Q: The target is a bacterial winged helix-turn-helix transcriptional regulator: MTDVVSGACRALAHPVRRALLRSMSAGECDVGHLCTGAALDQPTVSKHLAALRRAGLVQVRVDGPRRCYSLAHPETLRPLLALLEELANRDDAAER

The starting antibody Fv, numbered sequentially along each chain, is: VH: EVKLVESEGGLVQPGSSMKFSCTASGFTIKNKGMAWVRQVPGKGLEWVANINGELPTTDYLDSLKSRFIISRDNAKNILYLQMSSLKSEDTATYYCARTALFRGMDYWGQGTTLTVSS VL: DIVMTQSQKFMSTSVGDRVSVTCKASQNIDDFLAWYQQKPGQSPKALIYSATKRYSGVPDRFTGSGSGTDFTLTINNVQSEDLAYFCQQNYRRIWTFGGGTKLEIK

Backbone model:
Amino acid sequence: MTDVVSGACRALAHPVRRALLRSMSAGECDVGHLCTGAALDQPTVSKHLAALRRAGLVQVRVDGPRRCYSLAHPETLRPLLALLEELANRDDAAER
Amino acid sequence: EVKLVESEGGLVQPGSSMKFSCTASGFTIKNKGMAWVRQVPGKGLEWVANINGELPTTDYLDSLKSRFIISRDNAKNILYLQMSSLKSEDTATYYCARTALFRGMDYWGQGTTLTVSS
Amino acid sequence: DIVMTQSQKFMSTSVGDRVSVTCKASQNIDDFLAWYQQKPGQSPKALIYSATKRYSGVPDRFTGSGSGTDFTLTINNVQSEDLAYFCQQNYRRIWTFGGGTKLEIK
Repeated sequence: MTDVVSGACRALAHPVRRALLRSMSAGECDVGHLCTGAALDQPTVSKHLAALRRAGLVQVRVDGPRRCYSLAHPETLRPLLALLEELANRDDAAER
Repeated sequence: EVKLVESEGGLVQPGSSMKFSCTASGFTIKNKGMAWVRQVPGKGLEWVANINGELPTTDYLDSLKSRFIISRDNAKNILYLQMSSLKSEDTATYYCARTALFRGMDYWGQGTTLTVSS
Repeated sequence: DIVMTQSQKFMSTSVGDRVSVTCKASQNIDDFLAWYQQKPGQSPKALIYSATKRYSGVPDRFTGSGSGTDFTLTINNVQSEDLAYFCQQNYRRIWTFGGGTKLEIK
């Protein structure tokens, strides 16, 4: 039995993976830019991208030597990422 | 209320370095997206850099990424822009802004002016 | 990079008029477009996000429309100040702005 929701939640629990999803949320992003943006080496970023891909959260398009990542289901994931940002921002509301 | 206040601008010579700060109040910057945007007098707006999330992650305009560094001090609630090897083209009003995922920039500071001239 | 074009740099209008400011993206950006207003000597203020959605506190005389590559900000009941309007895409990680459209009030 495949538990897609649990797999997605486990993938989303890691802050690096959330950061990578945020970085590609507005369009495709190649691995080089993901590494630079997160200040992480390529083997580390590649491991997280593989976990996100196994969880069905990202897709890859090969363009010659480049691998470009994007959200697998942007119409679903973009609202979800926005809600996660709102959840994180509740600390800001409490400071009011 | 949300408020963003940039540090004082200045006149510097080409090749110099300068660091702007932006003090945020009314919200905590640690989990927010933040950005710098600049505007040359009489011209349009140019996005400079973002810093996002708790890690954080950063992104830069490609032409600036070798000379500009965006950073933040979460404890002090301050955003920074470190600029090096300044050129006359960098003369502009610099705005700090808060960003939200899929929304762009919802709050802007009042701006601070950098002049790079001999 | 995605080029954002506001083909009209200046538009003449009168107080109370309805005007449409246009913005064209060089490629599909879905609805990842924002509109900003800038008064002389002031910083930009956010008006519209996601092409059509107003920020809290923005009057309903501002209406955003369009998707893909062609976007419009419609301003009903134009007010008496010289104002500039800028579009901005946040579809790609490199954000870009249109060149701006200034309303000239006659």

A: All structures and binding effects here are computed, not measured.

Q: What comes of heavy F to H at position 27, T to R at 28 and L to F at 101?

A: Predicted binding is greatly improved, and this becomes the incumbent. The start has no reliable placement on the target. Now heavy F101, in CDR-H3, lies against target R22 and hydrogen-bonds through its backbone to target E85. In CDR-H1, H27 grazes target D91 and R28 finds no lasting partner. The ring may anchor the loop, but no change is isolated.

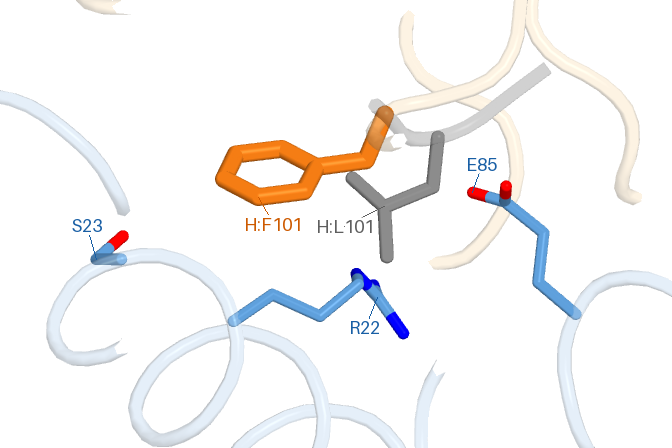
Heavy L to F at 101 near target R22 and E85, old binder overlaid on the new pose, with old side chain gray, new orange and target blue. In every panel, a dashed line is a polar contact in that particular model; the text follows the consensus of the predictions, so the two can differ.

Q: And heavy R to W at 98 with F to Y at 101?

A: Predicted binding is sharply reduced. Heavy R98 only brushed target N89, while F101 met R22 and E85. With both replaced, the binder has no dependable pose.

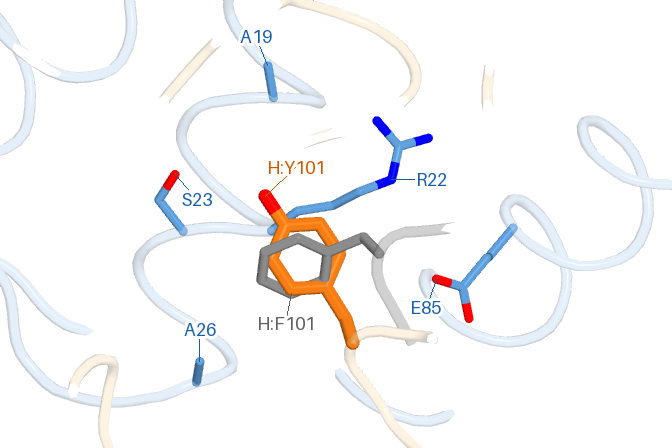
Heavy F to Y at 101 near target R22 and E85.

Q: What if heavy F to Y at 101 accompanies light D to W at 30?

A: Again predicted binding is greatly reduced, with no trustworthy pose. Light D30, in CDR-L1, only skirted target S25 to G27. Tyrosine is common to both designs, so its hydroxyl may fit poorly, though it never appears alone.

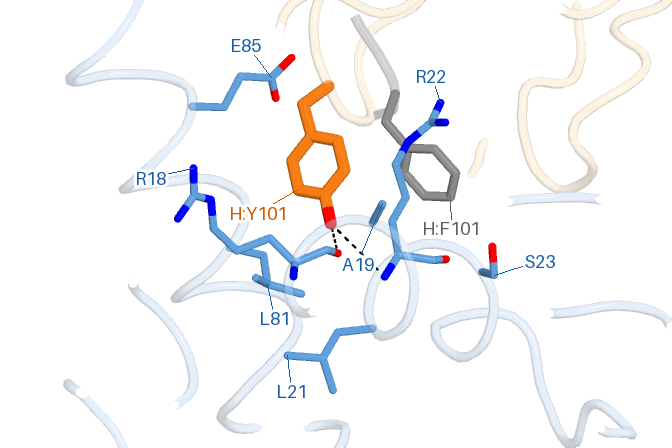
Heavy F to Y at 101 among target A19, R22 and E85.

Q: How about heavy H to F at 27 and R to T at 28, with light T to S at 52?

A: Predicted binding is much reduced, and the pose becomes uncertain. Heavy F101 remains, so it apparently cannot suffice. The CDR-H1 pair may matter, but the replaced residues made too little contact to explain this.

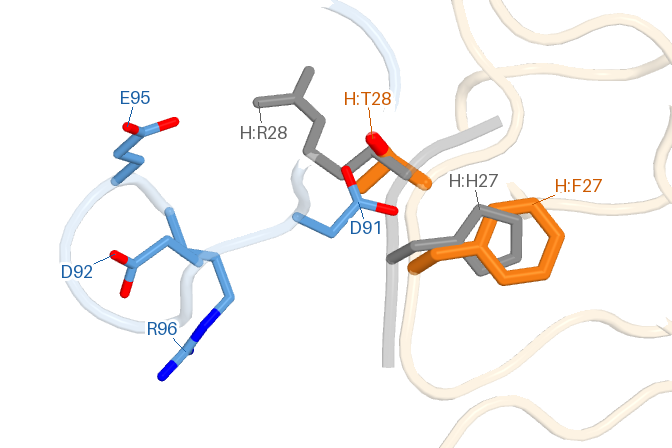
Heavy H to F at 27 and R to T at 28 near target D91 and D92.

Q: What about heavy A to S at 100 and D to A at 106?

A: These improve predicted binding and are kept. Heavy A100 simply rested against target E85, whereas serine's hydroxyl hydrogen-bonds to it. Position 106 has no stable contact either way, though losing a negative charge might suit this acidic region. Heavy R98 also gains a hydrogen bond to the target N89 backbone, and heavy L55 reaches target P15.

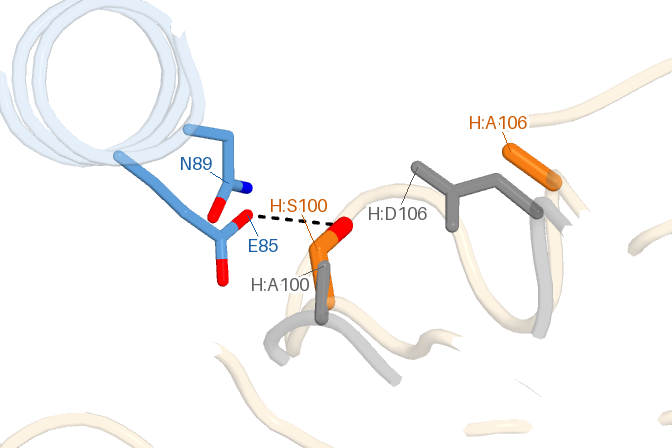
Heavy A to S at 100 and D to A at 106, with target E85 and N89.

Q: And heavy L to I at 55, T to S at 99 and Y to L at 107?

A: Predicted binding is improved, giving a new incumbent. In CDR-H2, I55 covers the same nonpolar patch as leucine did, target P15, V16 and A19. Positions 99 and 107 remain without steady partners. Heavy T57 gains target A38 while heavy H27 loses D91, so the contacts offer no clear explanation.

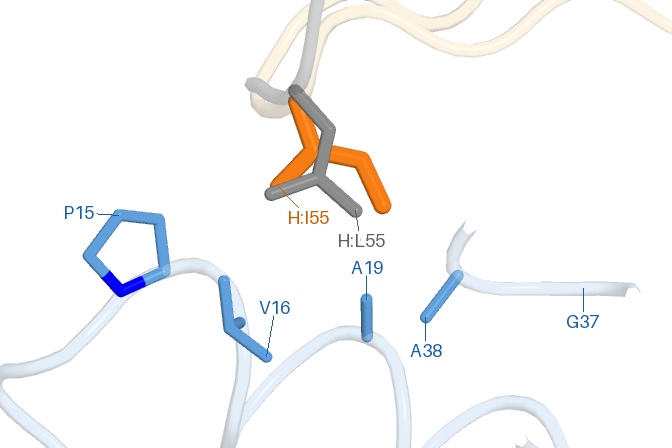
Heavy L to I at 55 beside target P15, V16 and A19.

Q: What follows from light T to S at 52 and Y to R at 91?

A: Predicted binding is reduced. Light Y91, in CDR-L3, leaned on target A26 and hydrogen-bonded to its backbone. Arginine bonds to the target S25 backbone instead and gives up the packing, a plausible cost. Light position 52 holds no contact in either form.

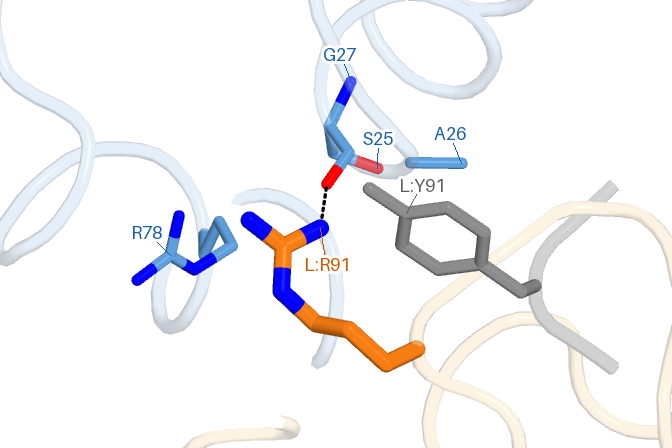
Light Y to R at 91 near target S25 and A26.

Q: And heavy N to D at 52 with light Y to L at 91?

A: This pair improves predicted binding and becomes the incumbent. Heavy N52 hardly reached target R22, but the negatively charged aspartate forms a salt bridge with it. Light L91 still packs against target A26, without tyrosine's hydrogen bond. Neighbouring light R92 gains A26 too, plus hydrogen bonds to the target backbone at S23 and E28. Either change could contribute.

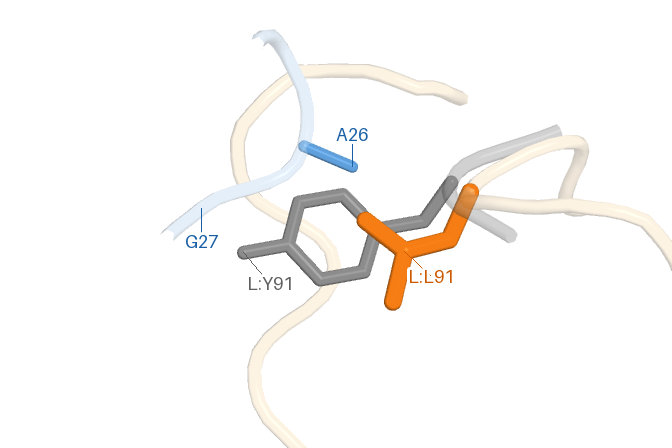
Light Y to L at 91 beside target A26 and G27.

Q: How does heavy T to H at 57 fare with light F to Y at 32?

A: It reduces predicted binding. Heavy T57 sat against target A38 and A39, while histidine hydrogen-bonds to the backbone of target T36 and G37. Light F32 pressed on target S25, A26 and R78, which tyrosine only skims, and light R92 loses its E28 bond. The new hydrogen bonds apparently do not repay these losses.

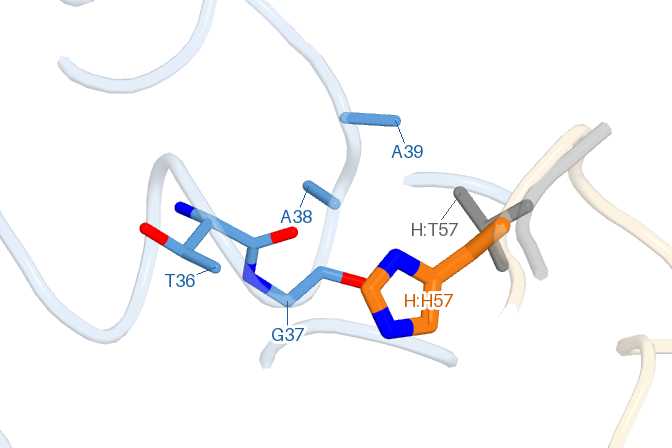
Heavy T to H at 57 alongside target T36 to A39.

Q: What about heavy D to E at 52 and F to R at 101?

A: Predicted binding is strongly reduced. Heavy E52 preserves the salt bridge to target R22, but R101 loses the ring's packing there and the backbone bond to target E85. The binder shifts, and heavy R98 loses target N89 and D91. Placing a positive charge beside R22 is the likelier culprit.

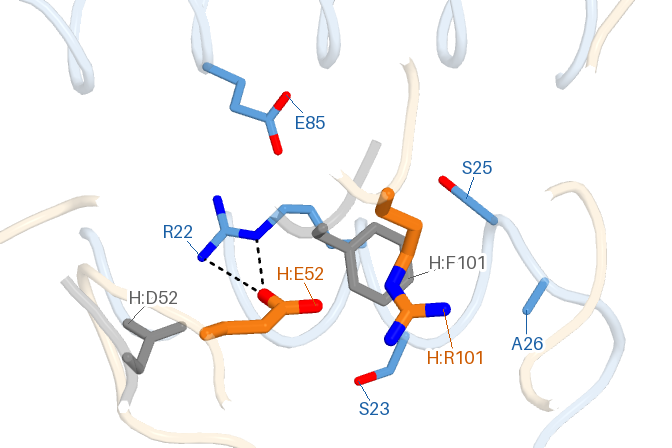
Heavy F to R at 101 and D to E at 52 around target R22 and E85.

Q: And heavy K to R at 32, with light D to N at 31 and R to G at 92?

A: The result is greatly reduced predicted binding. Heavy position 32 trades packing on target N89 for a salt bridge to D92. Neutral light N31 loses the bridge to target R78, and light G92 has no side chain to bond with the target backbone. The pose moves, also breaking heavy E54's bridge to target R22.

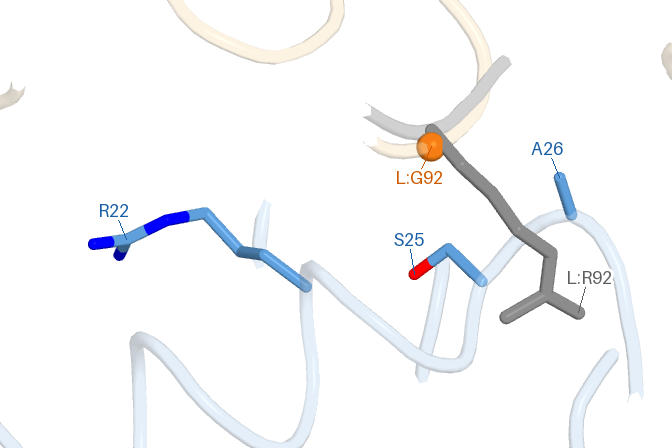
Light R to G at 92 near target S25 and A26, with the old binder overlaid on the new pose.

Q: What of heavy D to G at 52 and light D to E at 30?

A: Predicted binding is reduced. Light E30 keeps the salt bridge that D30 makes to target R78 in the incumbent. Heavy G52 forfeits the bridge to target R22, and heavy I55 slips off target A19. This suggests that an acid at heavy 52 is useful.

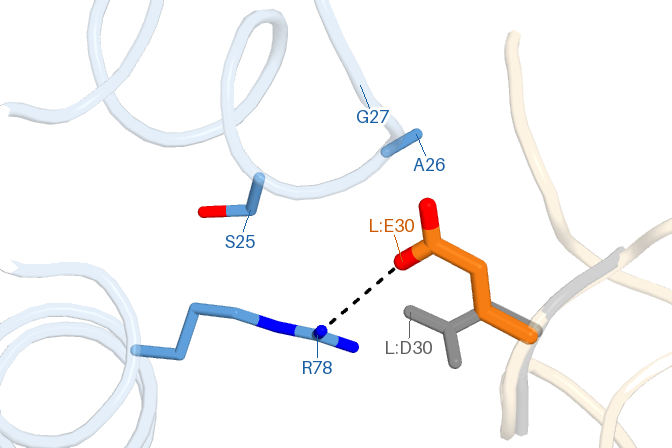
Light D to E at 30 near target R78.

Q: How about heavy F to M at 102, with light D to L at 31 and L to F at 91?

A: Together they greatly reduce predicted binding. Heavy F102 nestled among target R22, S25, L81, A82 and E85, with a backbone bond to E85. Flexible methionine reaches only target R78 and A82. Light L31 cannot bridge to R78, the bulkier light F91 makes just glancing contacts, and the binder moves.

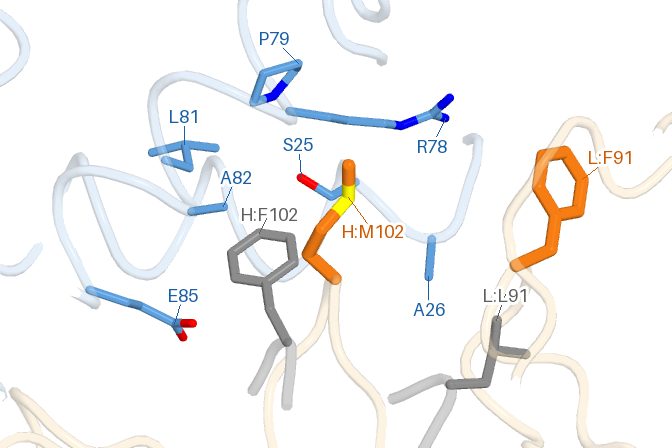
Heavy F to M at 102 and light L to F at 91 near target A26, R78 and A82.

Q: And heavy S to H at 100 with light R to I at 92?

A: Predicted binding is far reduced. Heavy H100 hydrogen-bonds to target N89 instead of E85, perhaps because it is too large for serine's place. Light I92 retains packing on target A26 but cannot make arginine's hydrogen bonds to S23 and E28. The pose shifts as well.

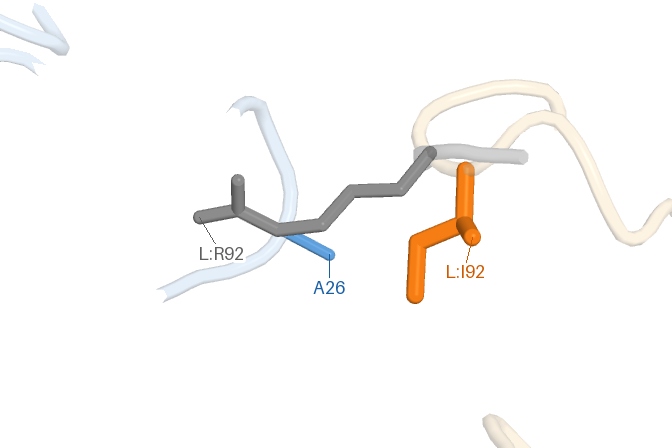
Light R to I at 92 beside target A26, with the old binder overlaid on the new pose.

Q: What happens with heavy R to S at 28, and light D to Y at 31 and R to G at 93?

A: There is a large reduction in predicted binding. In the incumbent, heavy R28 lies along target D92 and A94, and light R93 along target T36 and G37. Their short replacements hold neither site. Light Y31 exchanges the R78 salt bridge for packing on target P79, and light F32 loses target S25 and A26. The cost may be shared.

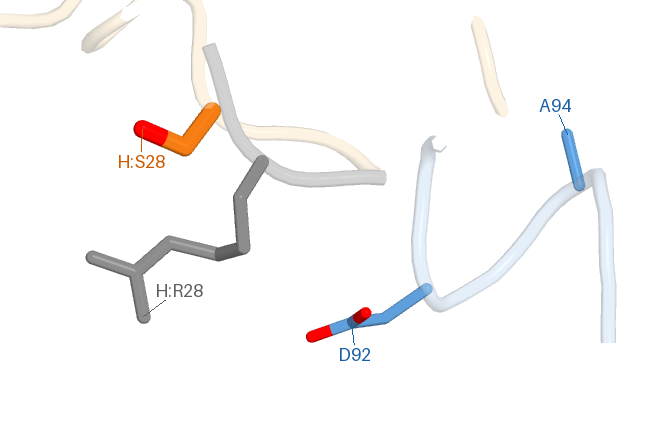
Heavy R to S at 28 near target D92 and A94.

Q: And heavy S to I at 100 with F to L at 102?

A: Predicted binding is heavily reduced. Heavy I100 has no hydroxyl for target E85 and rests on N89 instead. Heavy L102 touches only target R78, abandoning the ring's broad site and backbone bond, and the binder is displaced. As with methionine, being hydrophobic seems insufficient at 102.

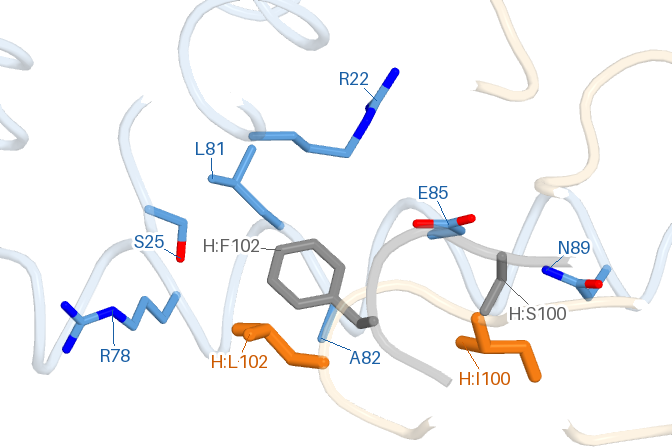
Heavy F to L at 102 and S to I at 100, with target R78, E85 and N89.

Q: What about heavy R to A at 103, with light D to A at 31 and R to H at 92?

A: These reduce predicted binding. The alanines remove salt bridges from heavy 103 to target E86 and from light 31 to target R78. Light H92 stays against target A26 without arginine's hydrogen bonds. Any of these polar losses could matter.

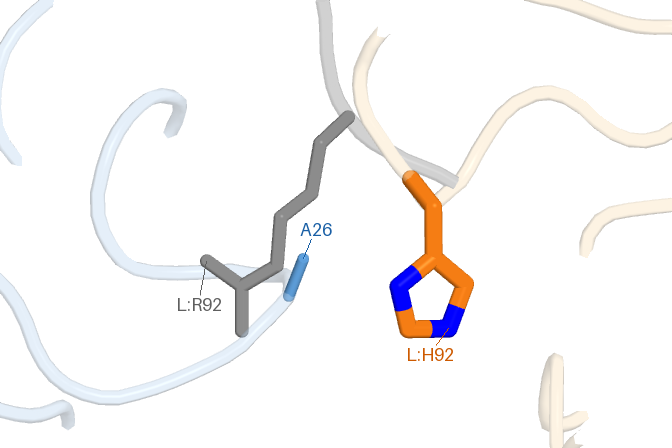
Light R to H at 92 beside target A26, with the old binder overlaid on the new pose.

Q: Which design is best overall?

A: The incumbent formed by adding heavy D52 and light L91. It also carries heavy H27, R28, I55, S99, S100, F101, A106 and L107. Its pose is confidently modelled, and predicted binding is greatly improved over the start: VH: EVKLVESEGGLVQPGSSMKFSCTASGHRIKNKGMAWVRQVPGKGLEWVANIDGEIPTTDYLDSLKSRFIISRDNAKNILYLQMSSLKSEDTATYYCARSSFFRGMALWGQGTTLTVSS VL: DIVMTQSQKFMSTSVGDRVSVTCKASQNIDDFLAWYQQKPGQSPKALIYSATKRYSGVPDRFTGSGSGTDFTLTINNVQSEDLAYFCQQNLRRIWTFGGGTKLEIK

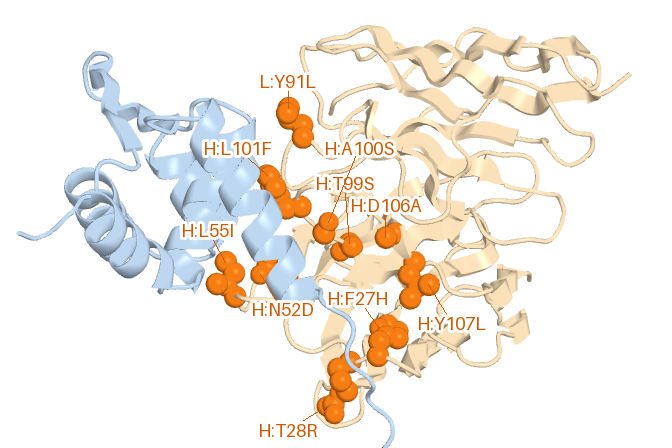
The final complex, target pale blue and binder pale orange, with side chains that differ from the start as orange spheres.

Q: What does this target want from a binder?

A: The predictions favor phenylalanines at heavy 101 and 102, packed around target R22 and backbone-bonded to E85, with a small hydroxyl at heavy 100 also reaching E85. They favor complementary charges: acids at heavy 52 and 54 for target R22, acids at light 30 and 31 for target R78, and arginines at heavy 98 and 103 for target D91 and E86. Heavy H27 and R28 lie along the target's acidic tail.

Nonpolar packing comes from heavy I55 on target P15, V16 and A19, and from light F32 and L91 on target A26. Light R92 supplies hydrogen bonds to the target backbone, and light R93 covers target T36 and G37.

The predictions discourage replacing either heavy-chain phenylalanine, enlarging heavy 100, removing the acid at heavy 52 or light 31, and shortening light R92. Because changes always come in groups, these preferences are inferences rather than isolated effects.